# A nanobody against an Elusimicrobiota response regulatory domain

The site on this response regulatory domain-containing protein, from unclassified Elusimicrobiota, mixes aliphatic side chains and prolines with lysines and arginines, spread over loops, strands and helices. A binder has to cover the greasy parts without stranding a charge away from water.

The target sequence, possibly one domain of the full protein, is: MPAPVYILIVDDDPMILDLMTATLESAGYRVTTATDAWQEVVQAQGLKIGLVISDIQMPGVGTGVDAVKHLRSLPTISPLLPVIFMTGLSLERAREMIPKDPKIRLIGKPLNFEELRVAIRELTGIDRPL

The starting nanobody is: QVQLQESGGGLVQPGGSLRLSCAASGDNFSSYNVGWYRQAPGHQRELVAVKFPGGSTYYTESVKGRFTISRDNARKMVYLQMNSLKPEDTAVYYCNAENLAAALLEGEEGLYWGQGTQVTVSS

The two are predicted to dock like this:
């Protein structure tokens, strides 16, 4: 049997993690979480990850952008790993931080689940209400 | 299960051309994202080009205007035409196919790679 494939959510705010996990699991996705860029990498190595939803700015060393770059370089992870970045920055400012990439989307905080639904649809082809 | 087999690599002088081919097997080929990646020794694997089912394409900046990706859904083929080759294009080139809906919703394999074909550009 093939192993389950997860959405990895990365944010240092446990309320955001809980809300997003509940919402995405209710829509039928399998979800796992991490609280910083290092845990993001460690968590991904133990599971098959098909989509990352990550805060751009997290406490500690590195950013969500740096962590995703590292993840995509791992032999067990797709270099096409789709990513949705979340940001409290202006979208203009945040877009300067991320690479041009057809598999990256950017959404603002506070989270709008309709924007998340659209980003998931664009990256994965899945159209499920959230 | 999808299987991918590349061909067309080789040794070429700078300024030359090569055409890579990738033969796919399996169902639903037309619904997959298809692409080419490359990996040089000591470097990470990088995206070269992607062609989406709707026909849109993406090229990494270093190959724009020189490389062209195409696909033939009826014959289940993906191609990469490489013109004006440079020494920095030297790498193993990999064909890729991806179906994320199958992976995320059904827990099925949705990511496939070929074994790679070597392209060497040297004077």
């Amino acid at each position: 049997m093939p192993a389950p494939v997860y959405i990895l959510i990365v944010d240092d705010d446990p309320m955001i993690l809980d809300l997003m996990t509940a919402t995405l699991e209710s829509a039928g996705y399998r979800v796992t979480t991490a609280t910083d860029a290092w845990q993001e990498v460690v968590q991904a190595q133990g599971l098959k990850i098909g989509l990352v939803i990550s805060d751009i700015q997290m406490p500690g060393v590195g950013t969500g952008v740096d962590a995703v770059k590292h993840l995509r370089s791992l032999p067990t992870i797709s270099p096409l790993l789709p990513v949705i970045f979340m940001t409290g920055l202006s979208l203009e400012r945040a877009r300067e931080m991320i690479p041009k990439d057809p598999k990256i989307r950017l959404i603002g905080k506070p989270l709008n689940f309709e924007e998340l639904r659209v980003a998931i649809r664009e990256l994965t082809g899945i159209d499920r209400p959230l | 299960q999808v299987q991918l087999q590349e061909s067309g690599g080789g040794l070429v002088q700078p300024g030359g051309s090569l055409r890579l081919s990738c033969a796919a097997s399996g169902d639903n080929f037309s619904s997959y994202n298809v692409g080419w990646y490359r990996q040089a020794p000591g470097h990470q694997r990088e995206l070269v080009a992607v062609k989406f089912p709707g026909g849109s394409t993406y090229y990494t900046e270093s190959v724009k205007g020189r490389f062209t990706i195409s696909r033939d859904n009826a014959r289940k083929m993906v191609y990469l035409q490489m013109n004006s080759l440079k020494p920095e294009d030297t790498a193993v080139y990999y064909c890729n196919a991806e179906n994320l809906a199958a992976a995320l919703l059904e827990g099925e394999e949705g990511l496939y790679w070929g074994q790679g074909t070597q392209v060497t550009v040297s004077s």

Numbering is sequential along each chain and follows no antibody scheme. The structures are computed, and every gain or loss in binding is a prediction rather than a measurement. Each variant is built on, and compared with, the best design so far, called the template. Replacements are always in the binder.

## The CDR3 loop

The first variant, Ala101Phe with Leu105Phe, ranks worse than the starting design. Aromatic rings offer CDR3 more surface to bury, but neither the starting design nor this variant settles reliably on the target, so there are no contacts to explain the drop.

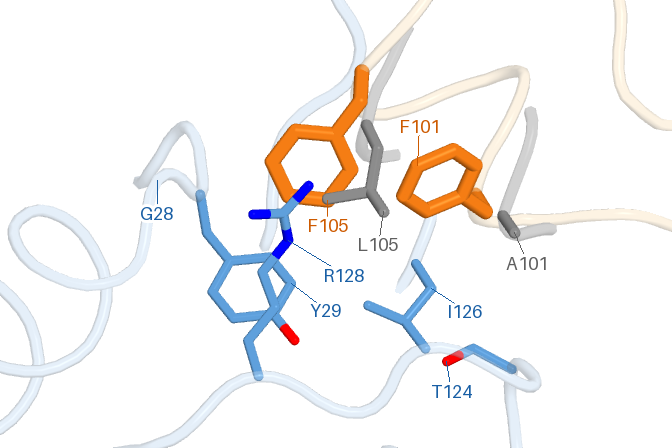
Leu105Phe and Ala101Phe are shown with target Tyr29, Thr124, Ile126 and Arg128, with old side chains gray, new ones orange and target residues blue. Throughout, dashed lines are the polar contacts of just the one model drawn; only those that persist from model to model count as bonds in the text.

Asn96Ile and Ala103Thr together also rank worse. Both put β-branched side chains into CDR3, which restricts the backbone, and the first removes an amide. The binder's placement stays uncertain.

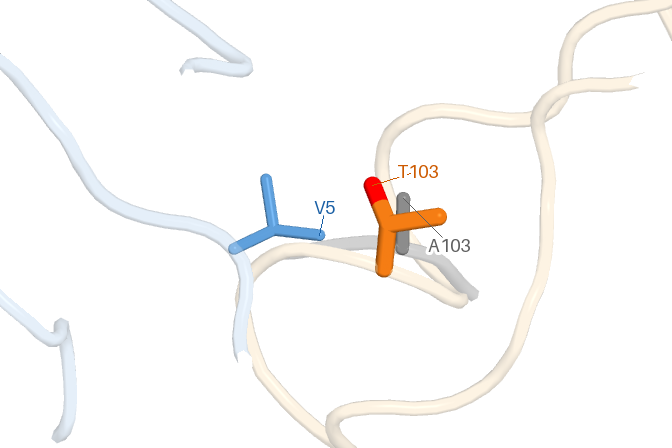
Ala103Thr is shown with target Val5.

Pairing Phe52Asp in CDR2 with Leu100Thr in CDR3 gives a worse ranking. Two hydrophobic side chains become smaller and polar. Lost burial is a possible cause, though without a dependable model of the complex it is only a guess.

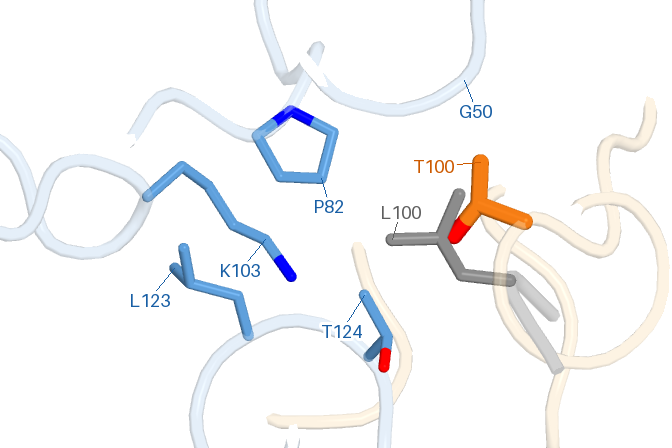
Leu100Thr is shown with target Gly50, Pro82, Lys103, Leu123 and Thr124.

With Leu105Arg and Leu111Asn, the design ranks worse. CDR3 trades its leucines at these positions for a positive charge and an amide, both costly to remove from water, and the binding mode remains undefined.

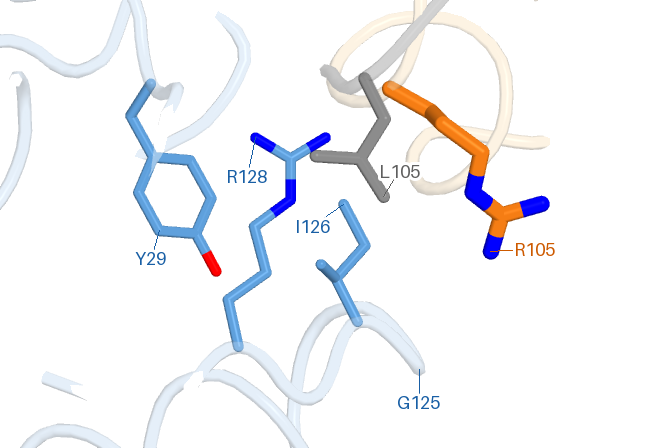
Leu105Arg is shown with target Tyr29, Gly125, Ile126 and Arg128.

Leu105Gly plus Glu108Asp ranks below the template. One removes a side chain and loosens the loop, while the other draws a carboxylate closer to the backbone. Again, no trustworthy contacts can be read.

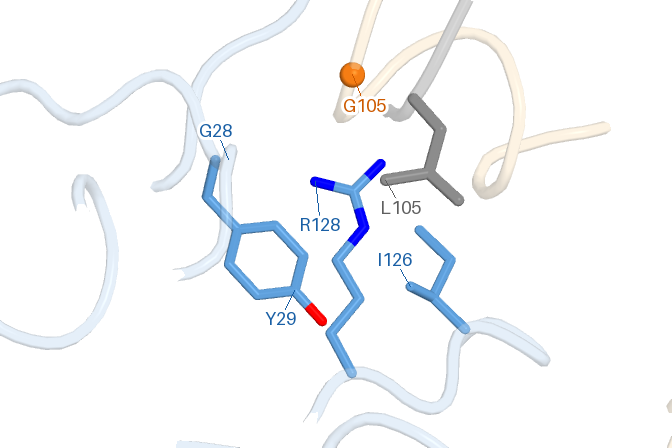
Leu105Gly is shown with target Gly28, Tyr29, Ile126 and Arg128.

Ala101Leu with Ala103Gln ranks worse as well. Lengthening these CDR3 alanines, one into a hydrophobe and one into an amide, leaves the docking unresolved. The starting sequence is still the template.

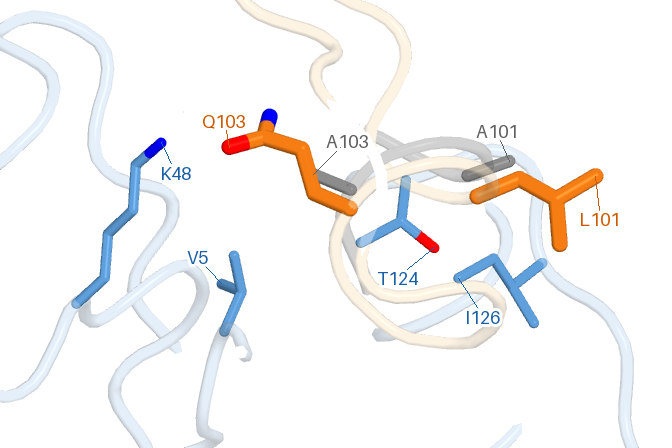
Ala101Leu and Ala103Gln are shown with target Val5, Lys48, Thr124 and Ile126.

## CDR1, CDR2 and the middle of CDR3

Asn33Glu in CDR1, together with Pro53Gln in CDR2, ranks better, and both replacements enter the template. The binder now has a well-defined position, in which its Glu33 forms a salt bridge with target Lys103. Binder Gln53 makes no persistent contact. The charge pair is an attractive explanation, since asparagine cannot neutralize a lysine, but removing the proline could also help by freeing CDR2.

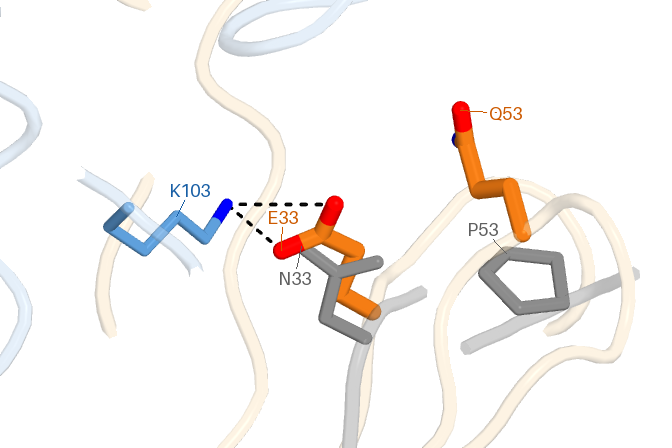
Asn33Glu and Pro53Gln are shown with target Lys103.

Ala101Tyr combined with Gly107Asp ranks worse than this new template. Binder Ala101 rests against target Ile126, and binder Gly107 grazes target Pro2, Ala3 and Arg30. An aspartate might in principle pair with that arginine, yet the variant can no longer be placed with confidence. Either added bulk or the loss of glycine's flexibility could be responsible.

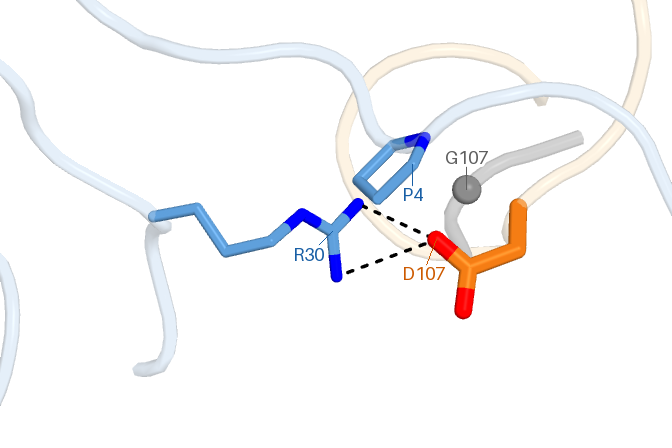
Gly107Asp is shown with target Pro4 and Arg30.

Tyr58Phe and Ala103Gln rank better as a pair and are kept. The CDR2 ring at 58 lies against target Pro102 with or without its hydroxyl, a favorable arrangement for an aromatic and a proline. Binder Gln103 meets target Val5, as the alanine does, and its methylenes may cover the valine more fully. The partners are unchanged, so the contacts do not identify the source of the gain.

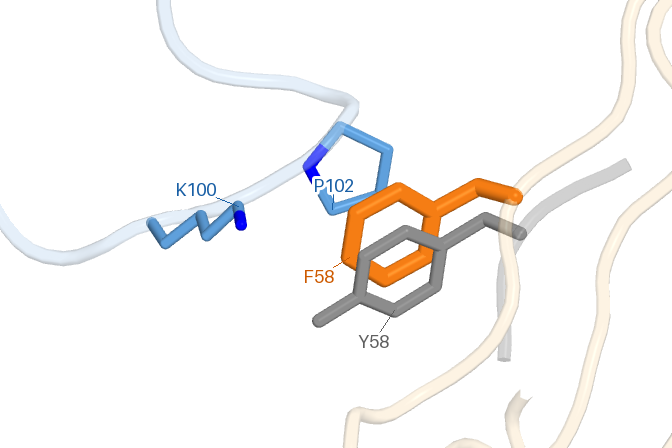
Tyr58Phe is shown with target Lys100 and Pro102.

A variant carrying Phe58Tyr, Ala101Tyr and Glu108Asp ranks worse. Binder residue 58 stays on target Pro102, residue 101 stays on target Ile126, and residue 108 still brushes target Pro2. The contacts leave the loss unexplained. Tyrosine can evidently reach the isoleucine from 101, but nothing suggests that its extra size helps.

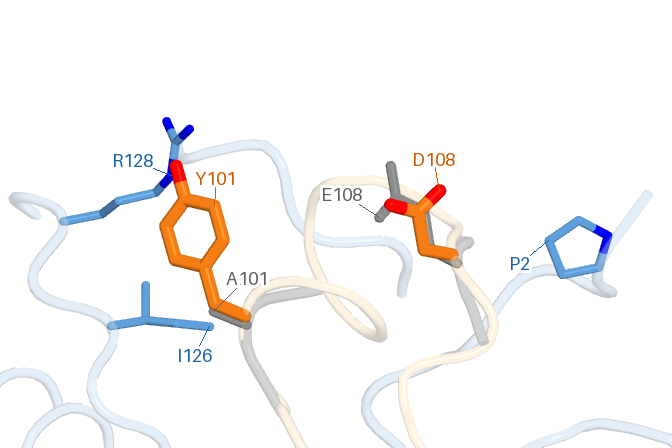
Ala101Tyr and Glu108Asp are shown with target Pro2, Ile126 and Arg128.

## CDR2, and CDR3 along the target's termini

Phe58Tyr with Leu105Gly ranks far worse. In the template, binder Leu105 nestles against target Tyr29, Ile126 and Arg128, where a ring, a branched hydrocarbon and arginine's aliphatic stem offer nonpolar surface. Glycine cannot cover this patch, and the complex loses its defined arrangement. Since tyrosine at 58 has already been compatible with docking, the missing leucine is the likelier cause.

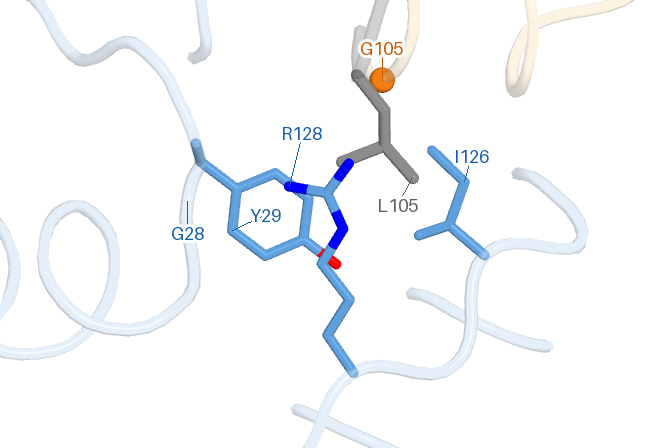
Leu105Gly is shown with target Gly28, Tyr29, Ile126 and Arg128.

Phe52Leu and Ala101Pro produce a design that ranks better and becomes the template. Binder Phe52 sits against target Pro102 and Lys103, whereas the leucine only skims them. Binder Pro101 retains the alanine's contact with target Ile126. A compact ring that stiffens CDR3 may lower the cost of ordering the loop, although relief of crowding at 52 is also possible.

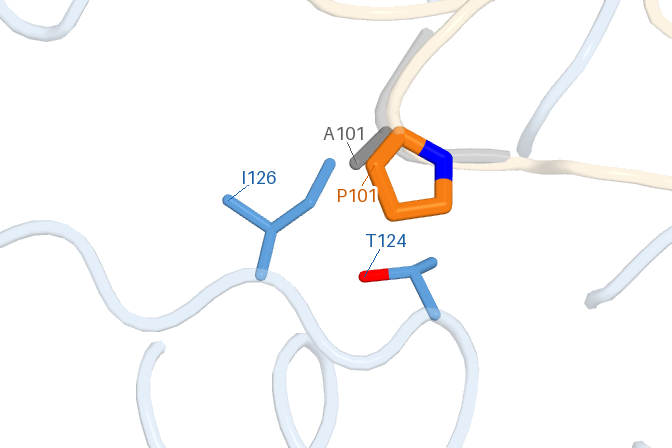
Ala101Pro is shown with target Thr124 and Ile126.

Gln103Met together with Gly107Pro ranks far worse. Binder Gln103 starts out against target Val5, and Gly107 lightly touches target Pro2 and Ala3. After the replacements, no reliable binding mode remains. Methionine is a chemically reasonable neighbor for valine, so suspicion falls more on proline, which forbids many backbone angles open to glycine.

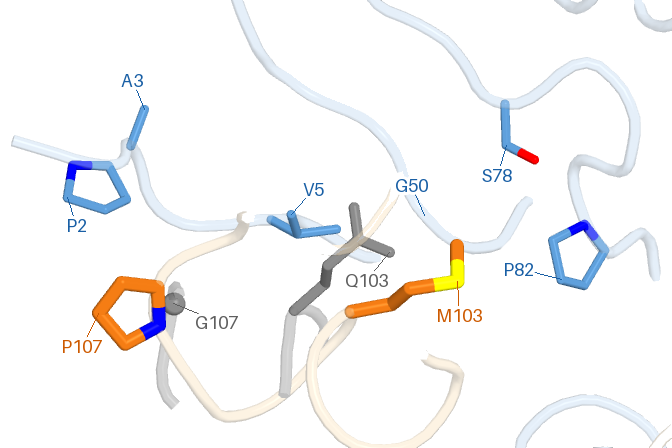
Gln103Met and Gly107Pro are shown with target Pro2, Ala3, Val5, Gly50, Ser78 and Pro82.

The combination of Phe58Tyr, Ala102Arg and Glu108Leu ranks better, and all three are carried forward. The restored binder Tyr58 lies on target Pro102. Binder Arg102, like the alanine before it, has no lasting partner, and Leu108 keeps the glutamate's glancing contact with target Pro2. CDR3 becomes more positive and residue 108 more hydrophobic, but the contacts do not show why the set helps.

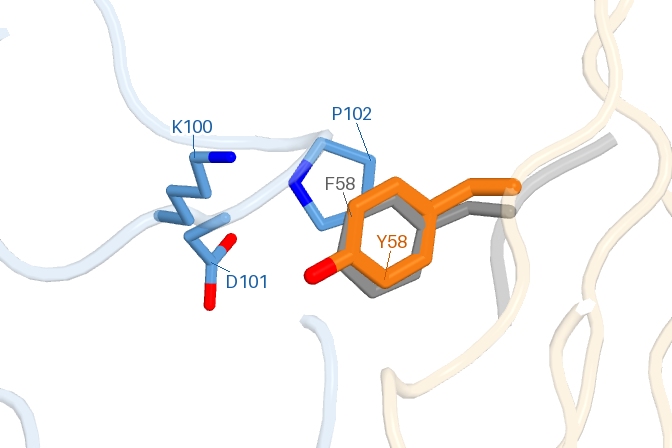
Phe58Tyr is shown with target Lys100, Asp101 and Pro102.

## Binder positions 52, 58, 105 and 107

Leu52Pro with Leu105Ile ranks far worse. Binder Pro52 gives up the leucine's light contact with target Pro102 and Lys103, while Ile105 still meets target Tyr29, Ile126 and Arg128. Proline may distort CDR2, or isoleucine's branch near the backbone may fit the patch less well. The pair does not separate these possibilities.

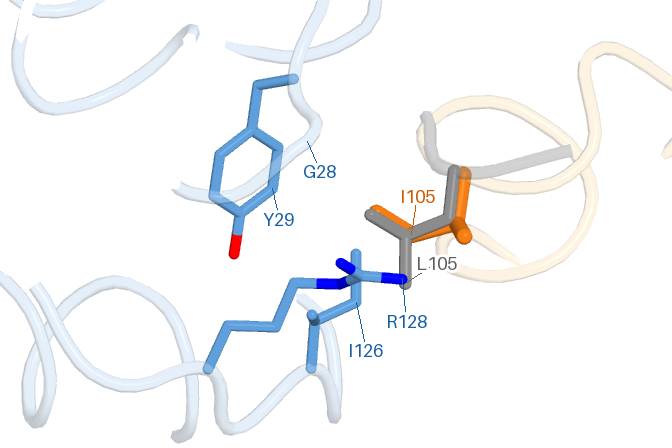
Leu105Ile is shown with target Gly28, Tyr29, Ile126 and Arg128.

For Leu52Ala plus Gly107Trp, the ranking is far worse. Alanine shortens the side chain that skims target Pro102 and Lys103, and tryptophan puts a large indole where glycine just reaches target Pro2, Ala3 and Arg30. The docking becomes uncertain, as with aspartate and proline at 107. That pattern suggests a need for glycine's size or flexibility, though each case includes another replacement.

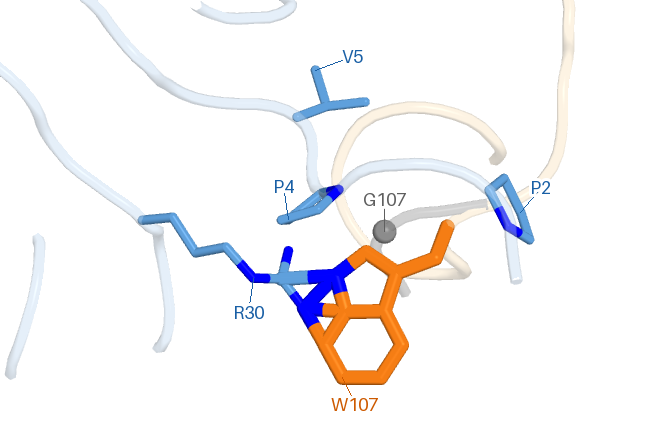
Gly107Trp is shown with target Pro2, Pro4, Val5 and Arg30.

Tyr58Lys and Leu105Val rank far worse than the template. Binder Lys58 still lies along target Pro102, but offers no ring and brings a positive charge to a lysine-bearing loop. The shorter Val105 keeps target Ile126 and Arg128 and loses Tyr29. Neighboring CDR3 contacts shift too: binder Leu100 gains target Gly50, Pro101 gains target Thr124, and Leu104 exchanges Thr124 for target Val5. The loop appears to reseat without making up for what is lost.

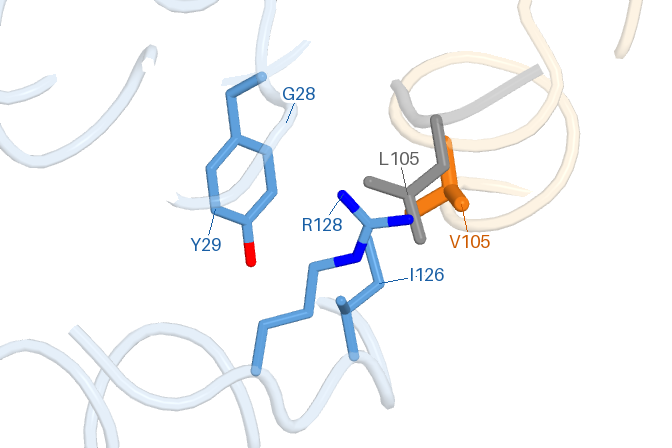
Leu105Val is shown with target Gly28, Tyr29, Ile126 and Arg128.

## The assembled interface

The best design overall is the template that gained Phe58Tyr, Ala102Arg and Glu108Leu. It ranks far better than the start, and its interface is predicted with confidence. Its net replacements are Asn33Glu, Phe52Leu, Pro53Gln, Ala101Pro, Ala102Arg, Ala103Gln and Glu108Leu, with position 58 back at tyrosine.

Its sequence is: QVQLQESGGGLVQPGGSLRLSCAASGDNFSSYEVGWYRQAPGHQRELVAVKLQGGSTYYTESVKGRFTISRDNARKMVYLQMNSLKPEDTAVYYCNAENLPRQLLEGLEGLYWGQGTQVTVSS

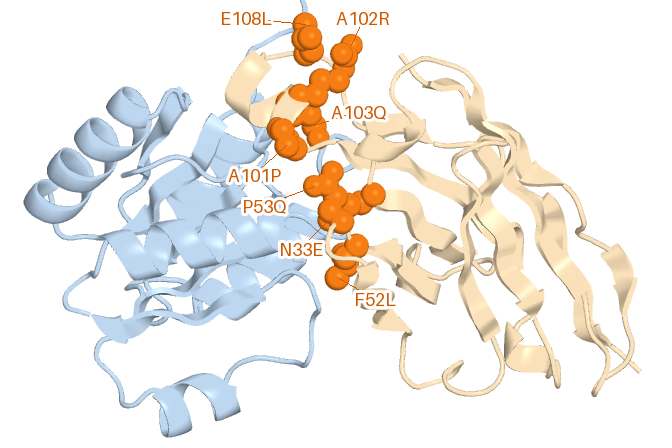
The whole final complex is shown with the target pale blue, the binder pale orange and the side chains that differ from the start as orange spheres.

The predictions favor a largely hydrophobic CDR3 laid against the target's C-terminal stretch. Binder Leu105 spans target Tyr29, Ile126 and Arg128, and a compact Pro101 also meets Ile126. Binder Leu104 covers target Gly50, Thr124 and Ile126, Leu100 meets target Pro82 and Thr124, and Gln103 lies against target Val5.

On the neighboring target loop, they favor an acid at binder 33 for target Lys103 and an aromatic ring, tyrosine or phenylalanine, at binder 58 for target Pro102. Leucine suffices at binder 52.

The modelled interface also uses the framework. Binder Tyr37, Leu47 and Trp113, with CDR2 Val50, supply nonpolar surface for target Pro79, Leu80 and Pro102. Target Ser78 hydrogen-bonds with binder Glu98 and touches binder Leu111. Of these binder residues only Leu111 is varied, so their support comes mainly from the structure.

The predictions disfavor designs that replace binder Leu105 or Gly107, put leucine or an aromatic at 101, lysine at 58, or aspartate, proline or alanine at 52. Because every variant combines replacements, these are patterns across designs, and no single side chain's contribution is established.